Biochemist: The target is RNA pyrophosphohydrolase from Streptococcus merionis, with this sequence: MKKWIIRDAELLVNPDNKREAVRGLLLTEDRSQMLLLYYRKHHFYTLPGGGLEPDEDAVTAFWREVKEETGFDCDCLQELGIVEEHRTFVSTVQVNYIYFAQVSSKQSAKQLDEKENLDGLELEILPIFEAYQKVFEQATSTEQQRFLSQRDKIVLQEGLKMIGQSGLLLEER

The starting minibinder is: MKPKIKKEAKNGEEFLEKALEYLKKYKEKKEKKYLVLSSLAFILAALLVDDPEKKEEYQKAFNEAIKRYKQ

How does it sit?

Structural biologist: Every structure and every edit's effect here is inferred from a prediction model, with nothing measured. Residues numbered above 100 are the target's; the rest are the binder's unless I say otherwise. The binder's three helices meet two target helices and the loop from L169 to E172. Helix 2 lies centrally, reaching from F129 and Y132 across to K161 and L170. Helix 1 meets the loop, and helix 3 covers F129, Y132 and Q133.

Biochemist: The first step is Y22F with L48F. Y22 touches E172 and hydrogen-bonds to the L170 backbone, while L48 lies against K161 and Q165. What happens?

Structural biologist: Predicted affinity is essentially unchanged, so the start remains the running best. F22 loses the hydrogen bond but rests against L170 and E172, and F48 keeps leucine's partners. Similar packing may explain the tie.

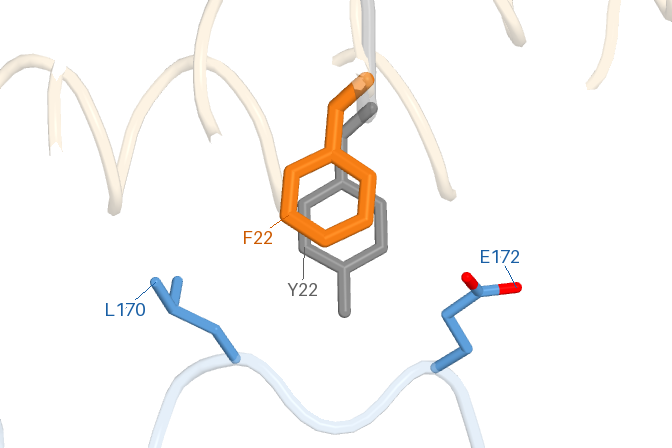
Y22F beside target L170 and E172, with the old side chain gray, the new one orange and target residues blue. The close-ups each come from a single predicted structure, whose polar contacts are dashed; the text goes by what most predictions agree on, which may be fewer bonds.

Biochemist: What about E8L and K18Y? In helix 1, E8 touches G167 and K18 touches L170.

Structural biologist: The variant ranks far lower. It docks differently, with L8 against F129 and E130, and Y18 against F129. The added hydrophobic surface may favor a competing arrangement.

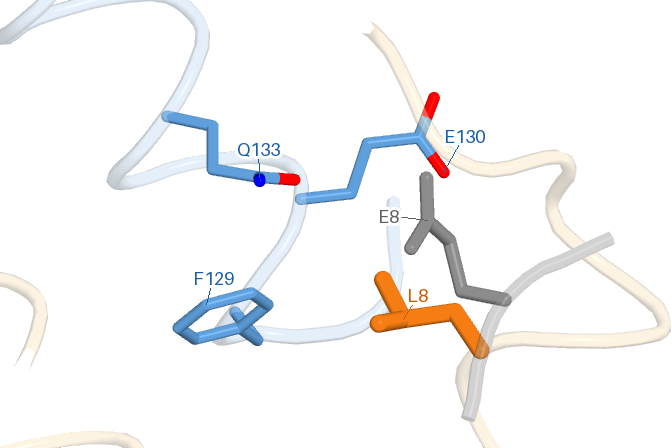
E8L near target F129, E130 and Q133, with the old binder laid onto the new pose.

Biochemist: And K18Q with L37V? K18 meets L170, and L37 meets both L170 and E172.

Structural biologist: The predicted effect is strongly negative. Q18 leaves the target, V37 reaches only L170, and the binder moves, losing Y22's hold on the loop. The shorter side chains probably support that loop less well.

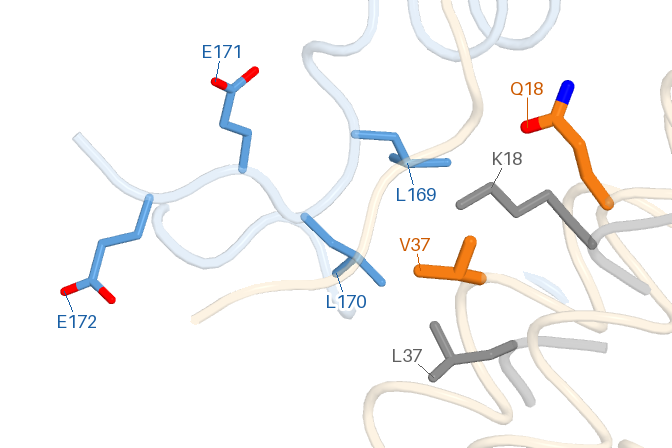
L37V and K18Q beside target L169 to E172.

Biochemist: Next come Y22R, at the tyrosine bonded to the L170 backbone, and Y69M, at the helix 3 tyrosine against F129.

Structural biologist: That is a much poorer predicted binder. It cannot be placed reliably, so contacts offer no explanation, though trading two rings for flexible chains could loosen both sites.

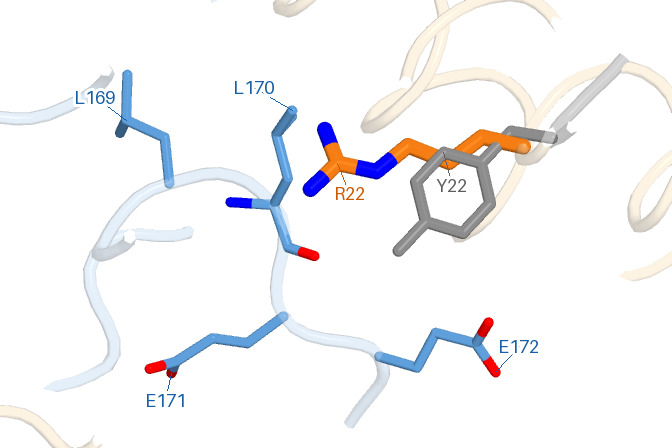
Y22R near target L169 to E172, with the variant laid onto the earlier pose.

Biochemist: How do L47F and L48F fare? In helix 2, L47 touches Q157 and K161, and L48 touches K161 and Q165.

Structural biologist: Predicted affinity is higher, and this becomes the running best. F47 keeps leucine's partners and adds Y132, F136 and L160, bridging the two target helices. F48 makes the same contacts as before. The broad ring at 47 probably fills this aromatic and aliphatic patch better, although neither edit appears alone.

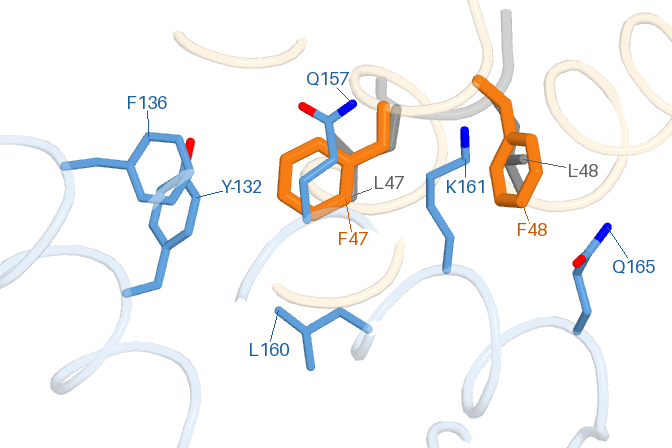
L47F and L48F among target Y132, F136, Q157, L160, K161 and Q165.

Biochemist: From there, take L37K and F47L. L37 lies against L170 and E172, and F47 spans the two helices.

Structural biologist: It ranks much lower. K37 trades its packing for a hydrogen bond to the E171 backbone, while L47 falls short of Y132 and F136. Either loss of packing could be responsible.

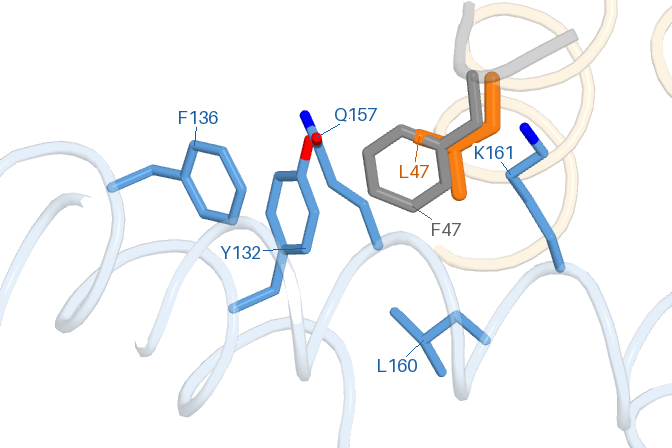
F47L beside target Y132, F136, Q157, L160 and K161.

Biochemist: Then Y34N with F47A? Y34 rests against E172, and F47 fills the patch around Y132 and F136.

Structural biologist: Predicted affinity is far lower. N34 no longer holds the target, and A47 only grazes Q157 and K161. Removing both rings likely leaves too little buried surface.

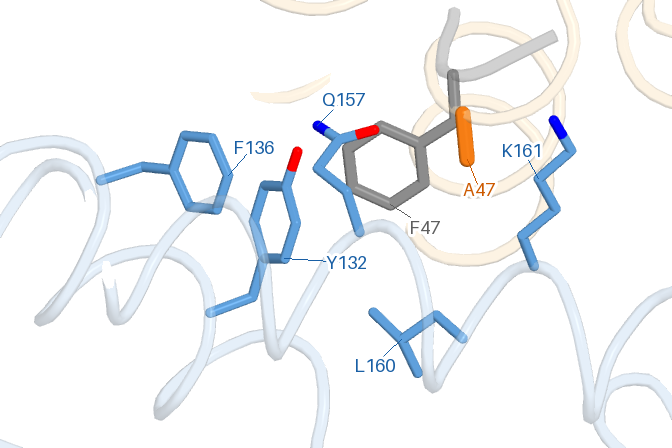
F47A facing target Y132, F136, Q157, L160 and K161.

Biochemist: What of I43F and I66W, where I43 contacts Y132 and I66 contacts F129?

Structural biologist: The predicted effect is heavily negative, and no dependable docking emerges. Larger rings might crowd the target's own aromatics, but that is conjecture.

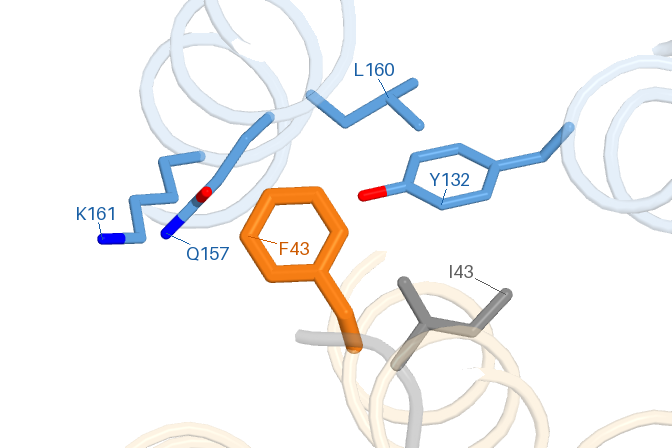
I43F near target Y132, Q157, L160 and K161.

Biochemist: Now F47L with F48A. F47 reaches from Y132 to K161, and F48 covers K161 and Q165.

Structural biologist: This is a far poorer predicted binder. L47 again misses Y132 and F136, and A48 loses contact altogether. Both positions now offer less nonpolar surface, which probably accounts for the drop.

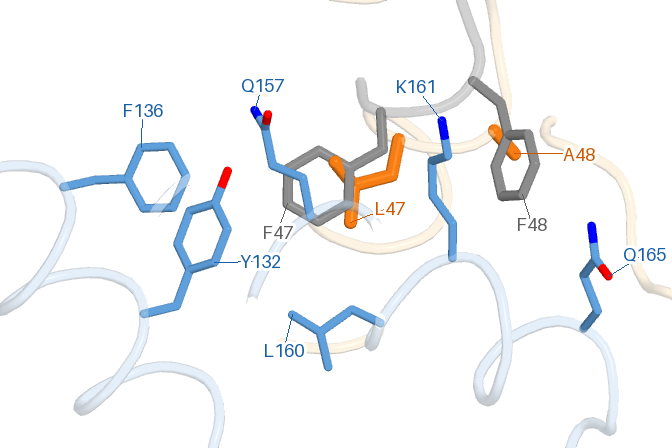
F47L and F48A beside target Y132, F136, Q157, L160, K161 and Q165.

Biochemist: Suppose F47Y comes with F62L. F47 sits between the target helices, and F62 lies against F129, Y132 and Q133.

Structural biologist: The pair ranks far lower, with its placement uncertain. A hydroxyl at 47 may be awkward to bury, or leucine at 62 too small; no contacts settle it.

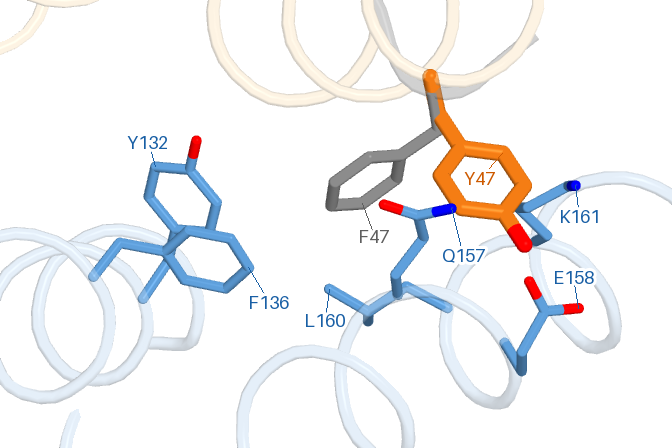
F47Y near target Y132, F136, Q157, L160 and K161, with the variant laid onto the earlier pose.

Biochemist: And S39L with F48Y? S39 just brushes F129, while F48 rests on K161 and Q165.

Structural biologist: Predicted affinity is much lower. The model finds no convincing complex, so I cannot separate the extra bulk at 39 from the hydroxyl at 48.

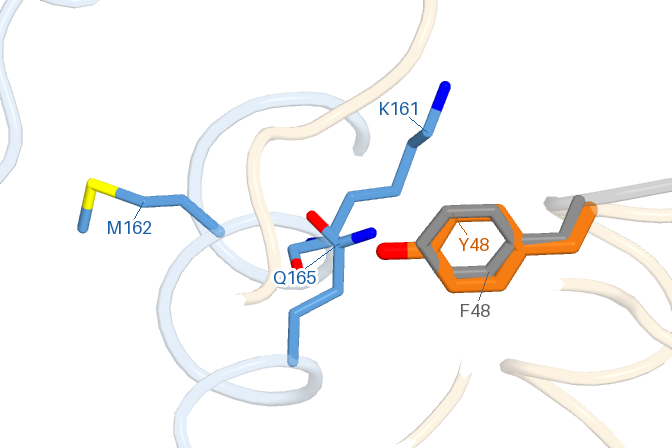
F48Y near target K161, M162 and Q165, with the variant laid onto the earlier pose.

Biochemist: The next step pairs L40Y with Q59Y. L40 contacts I128 and F129, and Q59 lightly touches Y132.

Structural biologist: The predicted effect is large and negative, again without a trustworthy arrangement. Tyrosine may be too big or polar for leucine's hydrophobic site, but either edit could be at fault.

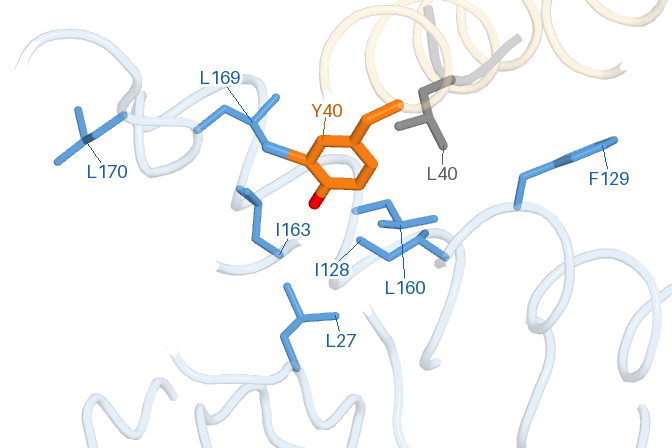
L40Y near the target's L27, I128, F129, L160, I163 and L170.

Biochemist: How about A46I in helix 2 and A61G in helix 3? Neither alanine makes consistent contact with the target.

Structural biologist: It is a better predicted binder, and the running best now carries both edits along with F47 and F48. I46 grazes Y132, G61 stays clear of the target, and I43 gains contact with F129. The helices may settle together differently, but these small contact changes hardly explain the gain.

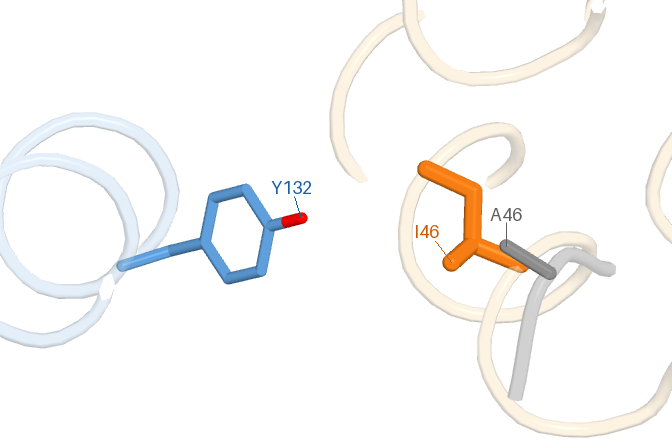
A46I beside target Y132.

Biochemist: Then L20K and I66V? L20 is away from the interface, and I66 touches F129.

Structural biologist: The rank is about level, so the running best stands. K20 remains off the target and V66 still reaches F129, suggesting that a smaller branched side chain suffices there.

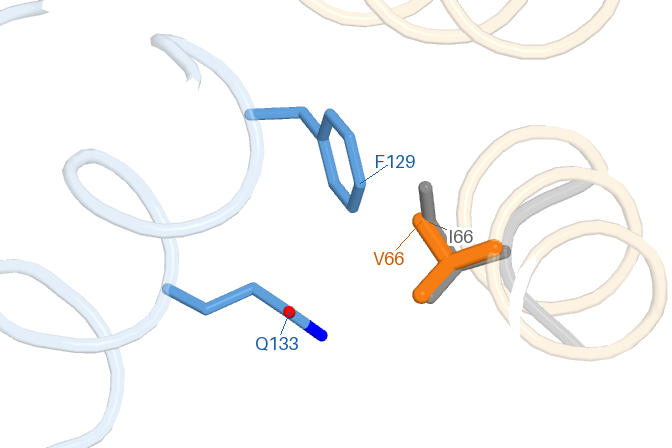
I66V beside target F129 and Q133.

Biochemist: What happens with K7I and F47E? K7 skims Q165, and F47 occupies the patch between the helices.

Structural biologist: Predicted affinity is sharply lower. E47 hydrogen-bonds to Y132 but loses F136 and L160. The binder slides, forming backbone hydrogen bonds from I7 to L168 and I5 to L170, while F15 and Y22 release L170. A charge probably suits the largely nonpolar patch badly, though K7I may also drive the movement.

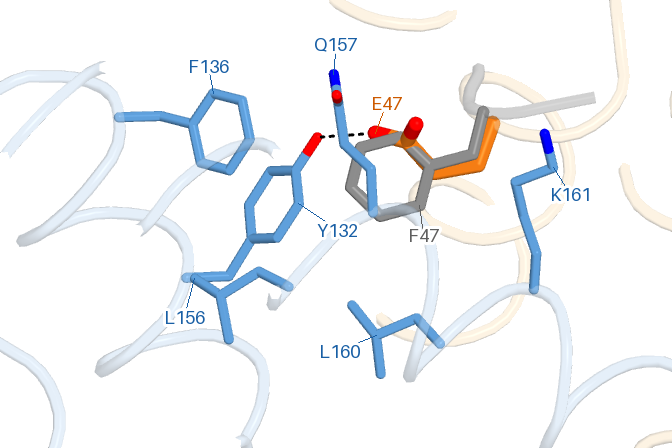
F47E among target Y132, F136, L156, Q157, L160 and K161.

Biochemist: Consider F15I with Y34E. F15 lies against G164 and L170, and Y34 against E172.

Structural biologist: That ranks lower. I15 no longer reaches the target, and E34 puts a negative charge near E172. Lost packing and repulsion could both contribute.

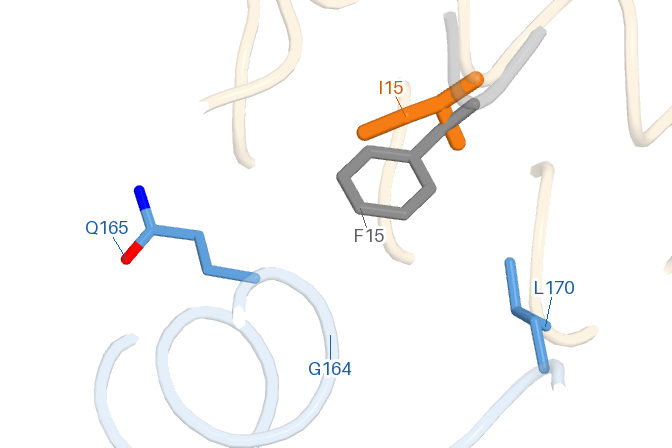
F15I beside target G164, Q165 and L170.

Biochemist: And L20K with L37K? L20 has no target partner, while L37 touches L170 and E172.

Structural biologist: The predicted effect is negligible, and neither edit is kept. K20 stays away, and K37 hydrogen-bonds to the E171 backbone, perhaps offsetting lost packing around E172. Lysine appears tolerable beside this acidic loop, which points to F47L as the likelier cause of the drop when it accompanied L37K.

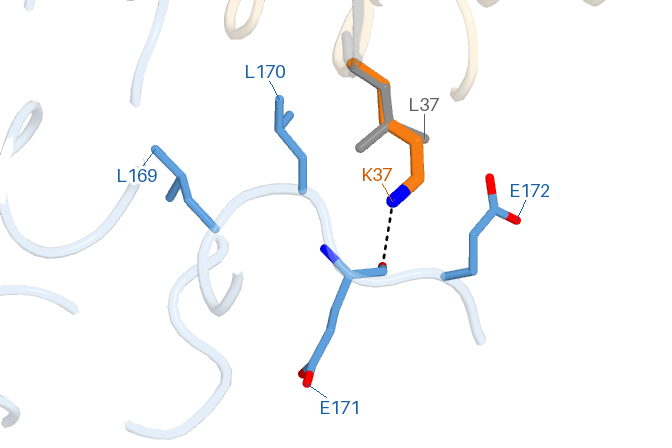
L37K beside target L169 to E172.

Biochemist: What about K7Y and F62N? K7 brushes Q165, and F62 covers F129, Y132 and Q133.

Structural biologist: The result is a poorer predicted binder. Y7 touches Q165 as lightly as lysine does, but N62 keeps only a glancing contact with Y132. Losing the ring against the target's aromatics is the likelier cause.

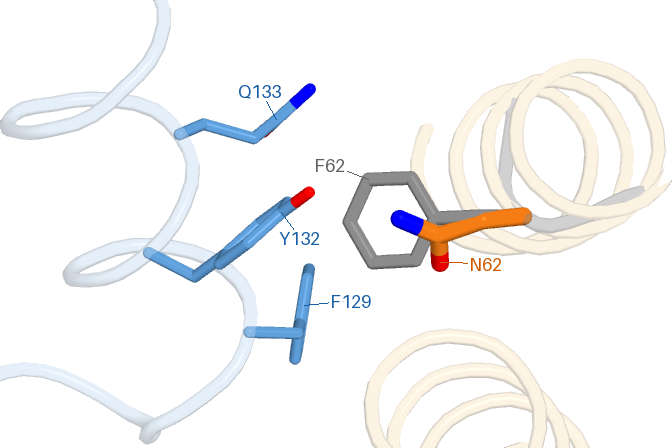
F62N beside target F129, Y132 and Q133.

Biochemist: Which design is best overall?

Structural biologist: The one carrying A46I, L47F, L48F and A61G. It ranks far higher than the start, and its interface is predicted with confidence. Its sequence is: MKPKIKKEAKNGEEFLEKALEYLKKYKEKKEKKYLVLSSLAFILAIFFVDDPEKKEEYQKGFNEAIKRYKQ

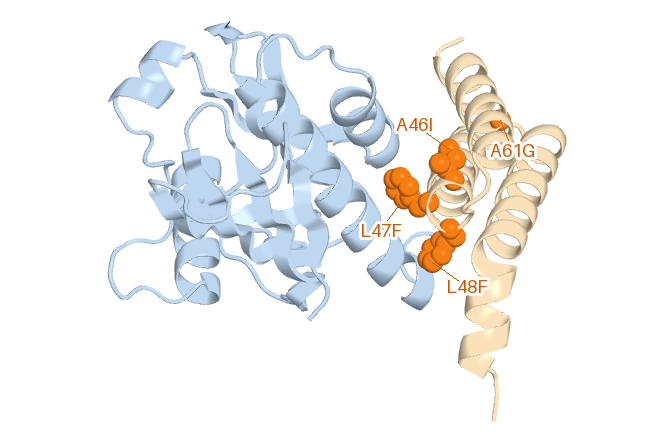
The final complex, with the target pale blue, the binder pale orange and side chains that differ from the start as orange spheres.

Biochemist: So what does this target want from a binder?

Structural biologist: The predictions favor a broad hydrophobic face on helix 2, with phenylalanine at 47 bridging Y132 and F136 to Q157, L160 and K161. Beside it, the best design has aliphatic side chains at 40, 43 and 44, phenylalanine at 48 over K161 and Q165, and I46 paired with G61. On helix 3, a ring at 62 is favored against F129 and Y132, while isoleucine or valine serves at 66. At the loop, F15, Y22 and Y34 supply rings, K25 forms a salt bridge with E172, and 37 accepts leucine or lysine.

The predictions argue against smaller, hydroxyl-bearing or charged residues at 47, shrinking 15 or 62, and placing an acid near E172. Variants with bigger rings at 40, 43 or 66 also rank much lower. Since the edits all come in pairs, each of these single-position preferences remains an inference.